Researcher: The target is a GST N-terminal domain-containing protein from Pseudomonadota, possibly just one domain of it, and the binder is an antibody Fv.

Target sequence: MKPILFILNMPFEDGPGKMWVCSHCAMIEGALQFNLHWQEHVDIRRIDFAKPREQVVELLGEDNQWLPVLILKDKRTITDPVAIINHLANEFGGAAAHP

Starting design: VH: EVQLVESGGGLVQPGGSLRLSCAASGFTFSSYDMNWVRQAPGKGLEWVSWIDDDGSLIYYADSVKGRFTISRDNAKNSLSLQMNSLRDEDTAVYYCARDDHSTILSGMDVWGQGTTVTVSS VL: DIQMTQSPSSVSASVGDRVTITCRASQGIDKFLAWYQQKPGKAPKFLIYAAKKLQSGVPSRFSGSGSGTDFTLTISSLQPEDFATYYCLQNKSYPLTFGGGTKVEIK

Co-folded model of the target and the binder:
Amino acid sequence: MKPILFILNMPFEDGPGKMWVCSHCAMIEGALQFNLHWQEHVDIRRIDFAKPREQVVELLGEDNQWLPVLILKDKRTITDPVAIINHLANEFGGAAAHP
Amino acid sequence: EVQLVESGGGLVQPGGSLRLSCAASGFTFSSYDMNWVRQAPGKGLEWVSWIDDDGSLIYYADSVKGRFTISRDNAKNSLSLQMNSLRDEDTAVYYCARDDHSTILSGMDVWGQGTTVTVSS
Amino acid sequence: DIQMTQSPSSVSASVGDRVTITCRASQGIDKFLAWYQQKPGKAPKFLIYAAKKLQSGVPSRFSGSGSGTDFTLTISSLQPEDFATYYCLQNKSYPLTFGGGTKVEIK
């Protein structure tokens, strides 16, 4: 099974007329754009902002709906966006996050 | 029809070796993680080993580490279990089982009929 | 390692009875819990995943519940074909571990 990467659909509404971008998810979207080959190795799922986030709840439970999250083949999770990018670069090659 | 067929079971003396095979058909074998599970006579199920779809990641139960080696040949649609230094407690029916990959919360959805290993003097 | 304690080890029941089987994990496993049914001489049959989701083809009299450490399999009205041994499996972390099994027998 491929690793699963959950990121927020962006932009999203939170409050009347307020549109947002998740900075952590945006960082990962940027890395994905410059590492297009990752999409052949990772099941990338874009999730609507509003809870419950059903796909996330199904896999991680109601108490673990924070995004972004990378779920590894052995079910470990990574939520830090720099750690996610560096993991993908290490496993599949490509550009890592610059320190 | 999705099918798994184990073979290679038999009678072996303690300290001996045996290699089990599992032939897969009716699905894209290289897309699925695979397991070995055993069941001693009159006892419950015991998970033995797991191998991911490309063979790069492997886990074993503590009871078999260092003695058993799981492997797969995706070109031949085949899963194997090399069993060395066999002990009486390894006597069991051995099943190969496919992980469902629709969700990480799923389990082993397709099982073979099993092959019997008997370790006896 | 995560130990799964399954109870009872056996239950005698009649057709039509409600049967409840429990599993307890030694540490939290969220919803990473599956249930299997096994009849003598046969491979296990996959019944339930994610603690409560029925595998395709499983009759609706089977249901699962629980999250975290305490899980239950319920057969709402036992049928003749349900006399079997039932196992829970945690699949959150390796090594994967089964419960000890619950044999459902004719009373």

Numbering runs sequentially along each chain. Where is the site?

Modeller: It spans a helical stretch around target Glu58 and Leu59, the strands and loop carrying Ile71, Lys73, Asp74 and Lys75, and the N-terminal Met1. All structures and binding changes here are computed, not measured.

Researcher: Take heavy-chain Asp33Pro in CDR-H1 and Asp53Asn in CDR-H2, with light-chain framework Tyr49Thr. Asp53 grazes target Met1; the others make no steady contact. Is affinity gained or lost?

Modeller: It loses predicted affinity, so the starting design remains the parent. No reliable pose emerges to explain why.

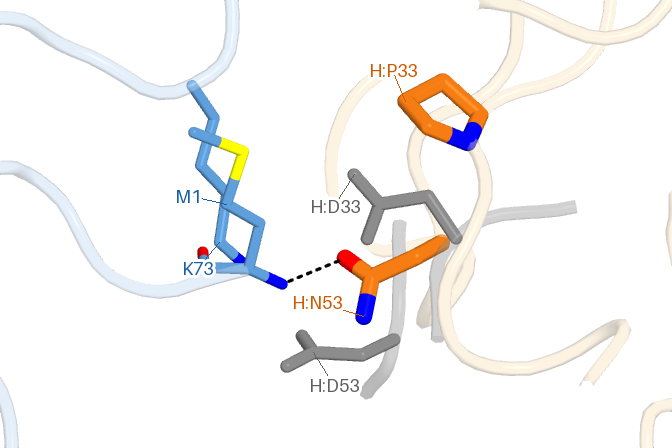
Heavy-chain Asp53Asn and Asp33Pro with target Met1 and Lys73, showing old side chains in gray, new ones in orange and target residues in blue. Dashes in these pictures mark polar contacts in a single prediction; the text follows the consensus of the predictions, so the two can differ.

Researcher: Heavy-chain Leu105Phe in CDR-H3 comes with light-chain Asn91Tyr and Lys92Tyr in CDR-L3. Leu105 brushes target Leu59, Asn91 brushes target Lys75, and Lys92 has no stable partner. Is binding lost?

Modeller: Yes, predicted binding declines. The pose is uncertain, though three added rings might crowd the interface.

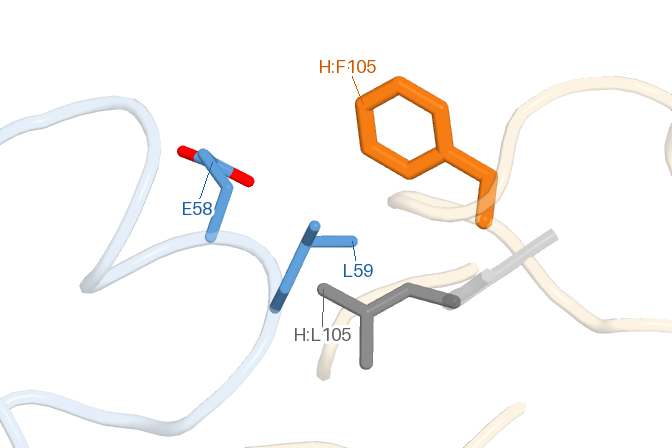
Heavy-chain Leu105Phe with target Glu58 and Leu59.

Researcher: Suppose light-chain Asp30Asn and Phe32Tyr in CDR-L1 accompany Tyr94Leu in CDR-L3. Asp30 lacks steady contact, Phe32 grazes target Lys75, and Tyr94 rests against target Asp74. Would this be a poorer binder?

Modeller: No, it is predicted to be better, and becomes the parent. Tyr32 hydrogen-bonds to the target's Leu59 backbone and lies against Leu59 and Lys75. Asn30 skims target Val57 through Gly61, while Leu94 only grazes target Asp74. The new hydroxyl plausibly helps, but its effect isn't isolated.

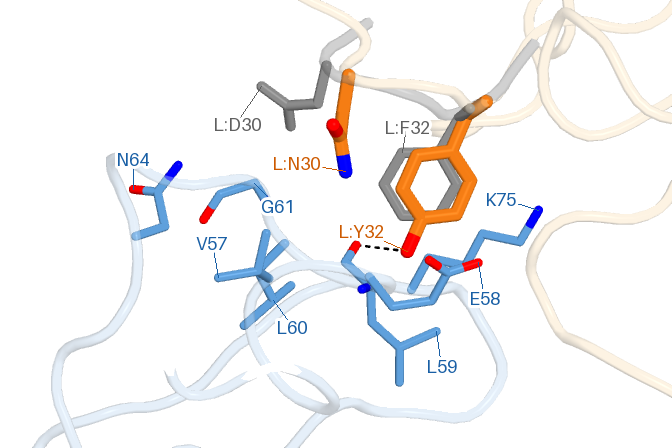
Light-chain Asp30Asn and Phe32Tyr with target Val57 through Gly61 and Lys75.

Researcher: Light-chain Asn91 now makes a backbone hydrogen bond to target Lys75. Would you keep or drop Asn91Gln?

Modeller: Drop it; predicted binding suffers greatly, with no dependable pose. The longer amide may fit poorly.

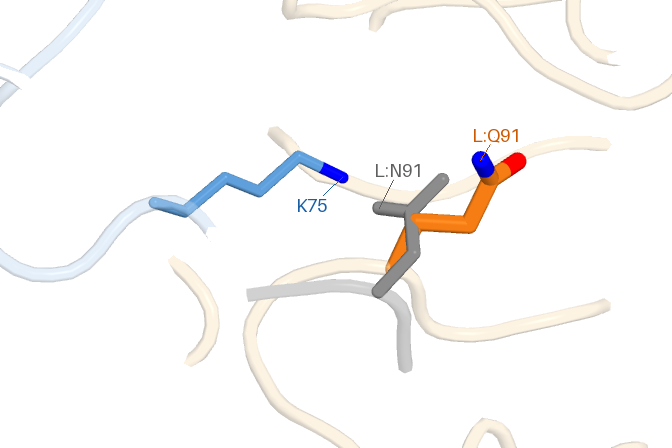
Light-chain Asn91Gln with target Lys75.

Researcher: What about heavy-chain Ile104Asn with light-chain Lys92Ala? Ile104, in CDR-H3, contacts target Met1, Leu59 and Lys75, with a backbone hydrogen bond to Lys75, which light-chain Lys92 brushes. Does affinity rise or fall?

Modeller: Predicted affinity falls sharply, and the pose is unresolved. An amide probably suits this hydrophobic patch badly, though either replacement could be responsible.

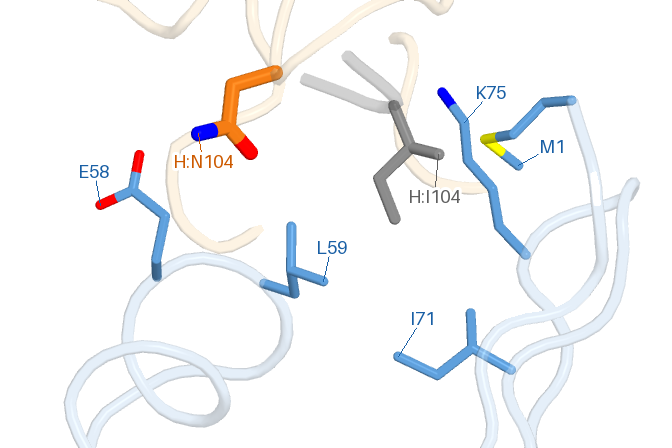
Heavy-chain Ile104Asn laid onto the parent's pose, with target Met1, Leu59, Ile71 and Lys75.

Researcher: Is binding lost with light-chain Asn91Ala, which trims the residue whose backbone bonds to target Lys75?

Modeller: Yes, modelled binding declines steeply, without a reliable pose. Alanine retains the backbone groups, so that bond alone doesn't explain it; the side chain may support the loop's shape.

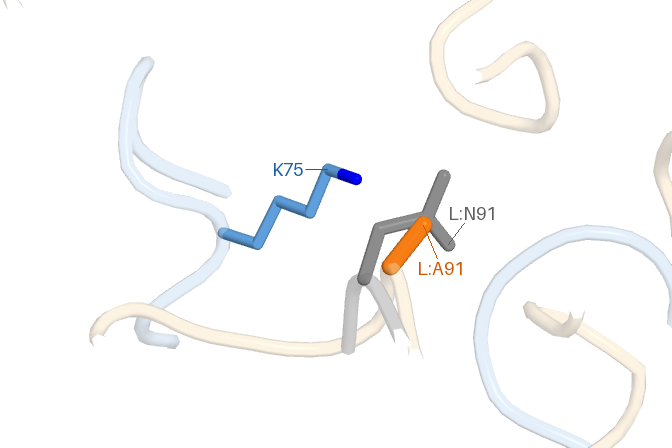
Light-chain Asn91Ala laid onto the parent's pose, with target Lys75.

Researcher: Suppose heavy-chain Tyr59Phe in CDR-H2 joins light-chain Lys53Arg in CDR-L2. Tyr59 lies against target Asp74 and hydrogen-bonds to it; Lys53 forms a salt bridge with target Glu58. Is that a poorer binder?

Modeller: Yes, a far poorer one in the prediction, with no clear pose. Phenylalanine lacks the hydrogen-bonding hydroxyl, while arginine keeps the charge but changes its geometry. Either could matter.

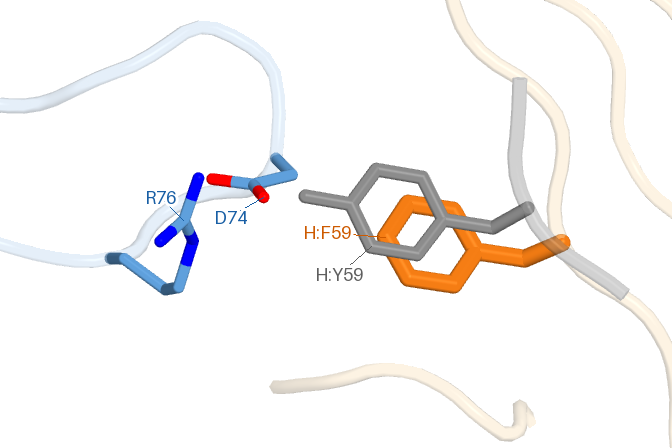
Heavy-chain Tyr59Phe with target Asp74 and Arg76.

Researcher: Light-chain Asn91His and Lys92Arg replace one residue bonded to target Lys75 and another grazing it. Keep or drop?

Modeller: Keep it as the new parent; predicted binding improves. His91 retains the backbone hydrogen bond and adds another to target Lys75, whose own backbone bonds to light-chain Arg92. Heavy-chain Asp54 also gains a salt bridge with target Lys73. This richer polar network probably helps, though neither replacement can be credited separately.

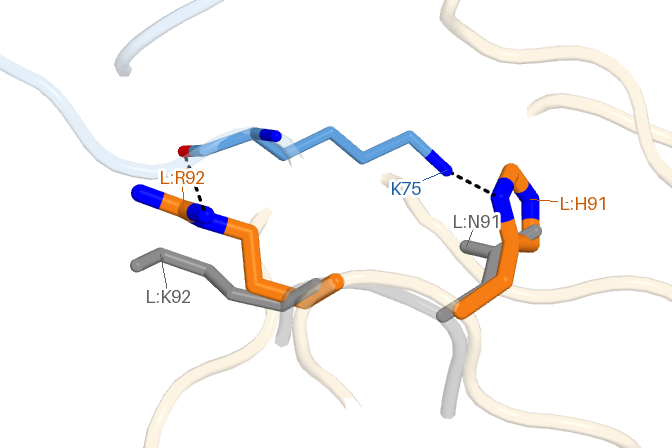
Light-chain Lys92Arg and Asn91His with target Lys75.

Researcher: Heavy-chain Leu105 now sits against target Glu58 and Leu59. Does Leu105His gain or lose affinity?

Modeller: It loses a great deal of predicted affinity, and no firm pose appears. A polar ring may fit this helical surface less well than leucine.

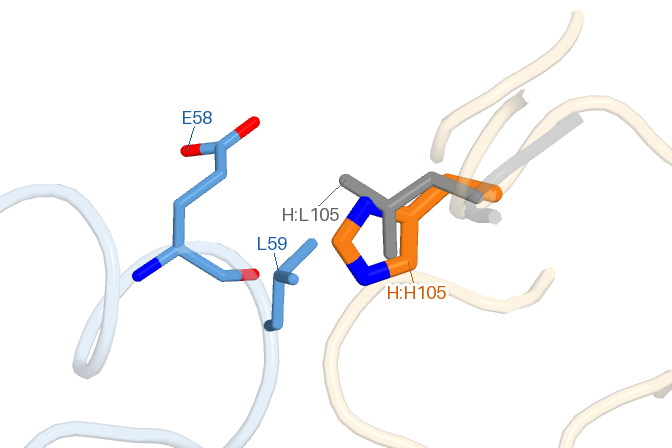
Heavy-chain Leu105His laid onto the parent's pose, with target Glu58 and Leu59.

Researcher: Light-chain Leu96, in CDR-L3, has no lasting target contact. Is binding lost with Leu96Asp?

Modeller: No, the prediction is a gain, and this becomes the parent. Asp96 has no steady contact either, but light-chain Leu94 now settles against target Asp74. The effect may be indirect, through loop shape or charge.

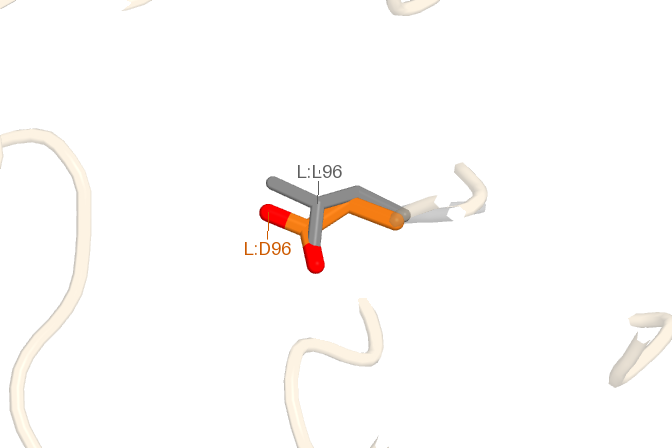
Light-chain Leu96Asp, with no target residue near enough to draw.

Researcher: Suppose heavy-chain Asp33Ile and Leu105Asn come with light-chain Asn30Ile. Asp33 grazes target Met1, Leu105 rests on target Glu58 and Leu59, and Asn30 skims target Val57 through Gly61. Would it bind more poorly?

Modeller: Yes, it is predicted to. Ile33 meets target Met1, Asn105 hydrogen-bonds to target Glu58 and contacts Leu59, and Ile30 covers target Leu59 and Leu60. Heavy-chain Ser31 and Trp50 gain contacts too, but the heavy-chain Asp54 salt bridge and light-chain Leu94 packing disappear. Those losses may outweigh the additions.

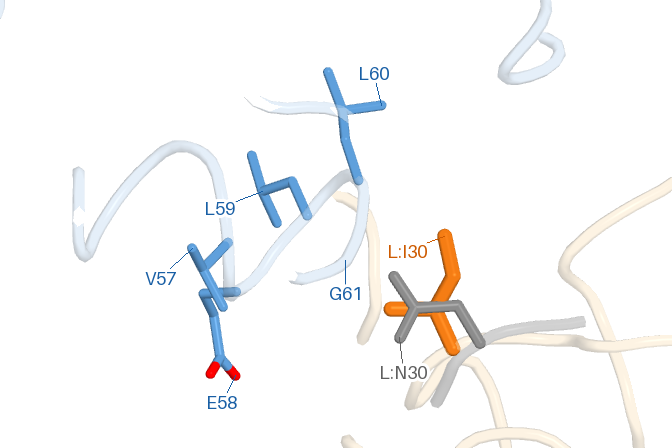
Light-chain Asn30Ile with target Val57 through Gly61.

Researcher: Consider heavy-chain Tyr59Arg and Leu105Ile with light-chain Lys31Tyr in CDR-L1. Tyr59 bonds to target Asp74, Leu105 contacts target Glu58 and Leu59, and Lys31 brushes target Glu58. Would you keep it?

Modeller: Drop it; computed binding suffers badly, and the pose is unreliable. Losing the tyrosine's ring and hydroxyl is one plausible cause among three replacements.

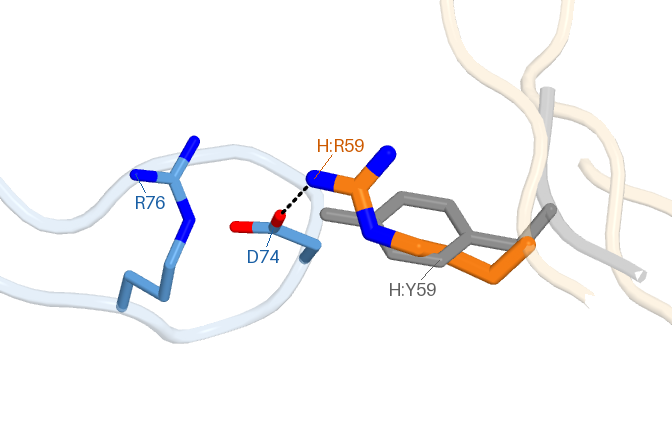
Heavy-chain Tyr59Arg with target Asp74 and Arg76.

Researcher: Light-chain Tyr32 lies against target Leu59 and Lys75, bonding to the Leu59 backbone. Does Tyr32Glu gain or lose affinity?

Modeller: Predicted affinity drops heavily, with no settled pose. Glutamate probably cannot reproduce the ring's packing or the hydroxyl's hydrogen-bond donation.

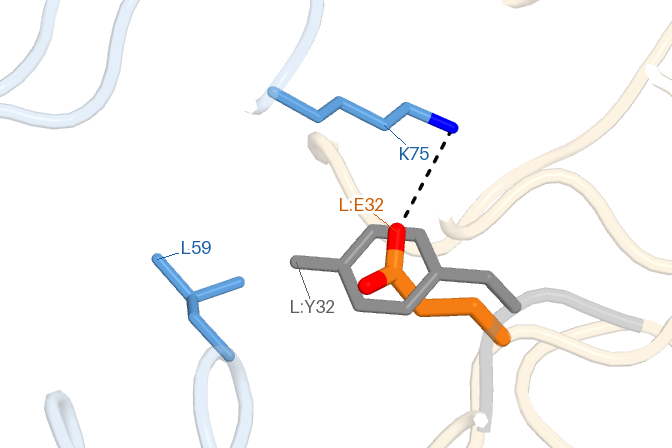
Light-chain Tyr32Glu with target Leu59 and Lys75.

Researcher: Heavy-chain Trp50, in CDR-H2, presses against target Asp74. Is binding lost with Trp50Tyr?

Modeller: Yes, predicted binding declines greatly. Tyr50 merely grazes target Lys73, and the heavy-chain Asp54 bridge and light-chain Leu94 packing vanish. The larger indole may hold the target loop in position for its neighbours.

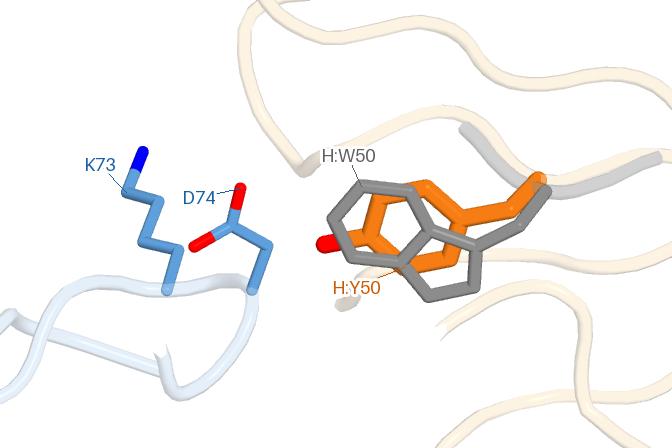
Heavy-chain Trp50Tyr with target Lys73 and Asp74.

Researcher: Suppose light-chain Arg92Tyr replaces the arginine bonded to the target's Lys75 backbone. Is the binder poorer?

Modeller: Yes, much poorer as modelled. Tyr92 only brushes target Lys75, and light-chain Leu94 loses its packing against target Asp74. Both lost interactions may contribute in this setting.

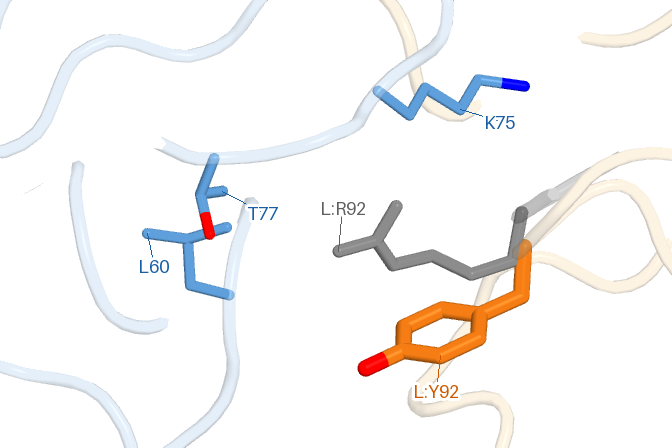
Light-chain Arg92Tyr with target Leu60, Lys75 and Thr77.

Researcher: Take heavy-chain Asp54Glu in CDR-H2 and His101Asn in CDR-H3, with light-chain Leu94Tyr. The old residues respectively bridge to target Lys73, rest on Met1 and contact Asp74. Keep or drop?

Modeller: Either way; predicted binding hardly shifts, and the parent stays. Each replacement preserves its predecessor's contact, which probably explains the tolerance.

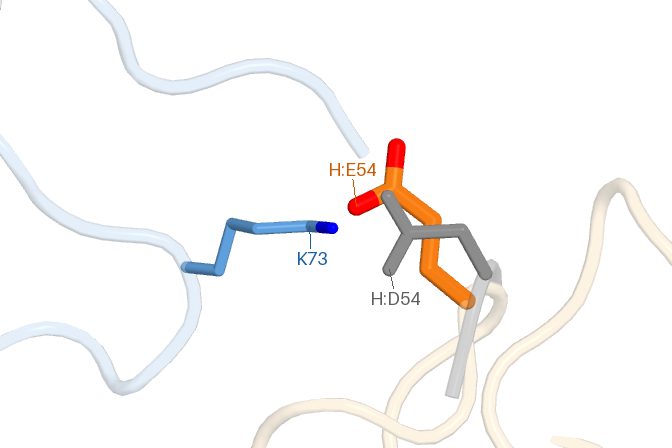
Heavy-chain Asp54Glu with target Lys73.

Researcher: Heavy-chain Asp54Ser and His101Ala, with light-chain Arg92Tyr, replace the partners of target Lys73, Met1 and Lys75. Is affinity gained or lost?

Modeller: Neither; predicted affinity is about the same, so the parent stays. All three new residues only graze those partners. The contacts don't explain why Arg92Tyr is tolerated here yet costly alone.

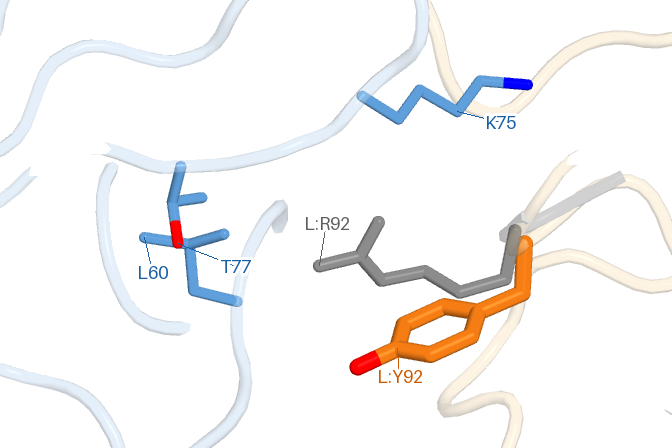
Light-chain Arg92Tyr with target Leu60, Lys75 and Thr77.

Researcher: Which design is best overall?

Modeller: The one carrying light-chain Asp30Asn, Phe32Tyr, Asn91His, Lys92Arg, Tyr94Leu and Leu96Asp, with the heavy chain unchanged. It is predicted to bind far better than the start, with a confidently modelled interface.

Final design: VH: EVQLVESGGGLVQPGGSLRLSCAASGFTFSSYDMNWVRQAPGKGLEWVSWIDDDGSLIYYADSVKGRFTISRDNAKNSLSLQMNSLRDEDTAVYYCARDDHSTILSGMDVWGQGTTVTVSS VL: DIQMTQSPSSVSASVGDRVTITCRASQGINKYLAWYQQKPGKAPKFLIYAAKKLQSGVPSRFSGSGSGTDFTLTISSLQPEDFATYYCLQHRSLPDTFGGGTKVEIK

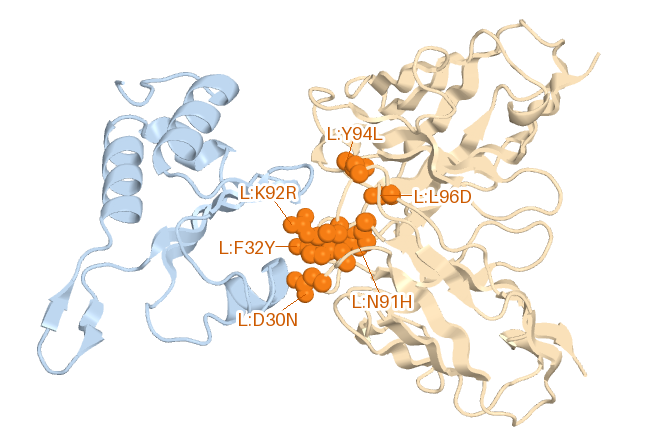
The final complex, with the target pale blue, the binder pale orange and side chains that differ from the start as orange spheres.

Researcher: What does this target want from a binder?

Modeller: The predictions favor hydrophobic packing around target Leu59 beside a polar network at Lys73 through Lys75. Heavy-chain Ile104 covers target Met1, Ile4, Leu59 and Ile71. Heavy-chain Leu105 and light-chain Tyr32 meet the helix, the tyrosine adding a hydrogen bond, while light-chain Lys53 pairs with target Glu58.

Target Lys73 takes the acidic heavy-chain Asp52, Asp53 and Asp54. Target Asp74 takes the large side chains of heavy-chain Trp50, Leu57 and Tyr59 and light-chain Leu94. Target Lys75 takes hydrogen bonds from light-chain His91 and Arg92. Light-chain Asp96 is favored without steady contact.

The predictions argue against shrinking heavy-chain Trp50, making heavy-chain Leu105 polar, or placing glutamate at light-chain 32 or glutamine or alanine at light-chain 91. Replacing heavy-chain Tyr59 or Ile104 also looks risky, though only combined variants show it. Heavy-chain 54 and 101 and light-chain 92 and 94 tolerate some combinations, but light-chain Arg92Tyr alone is strongly disfavored, so each replacement needs judging in its context.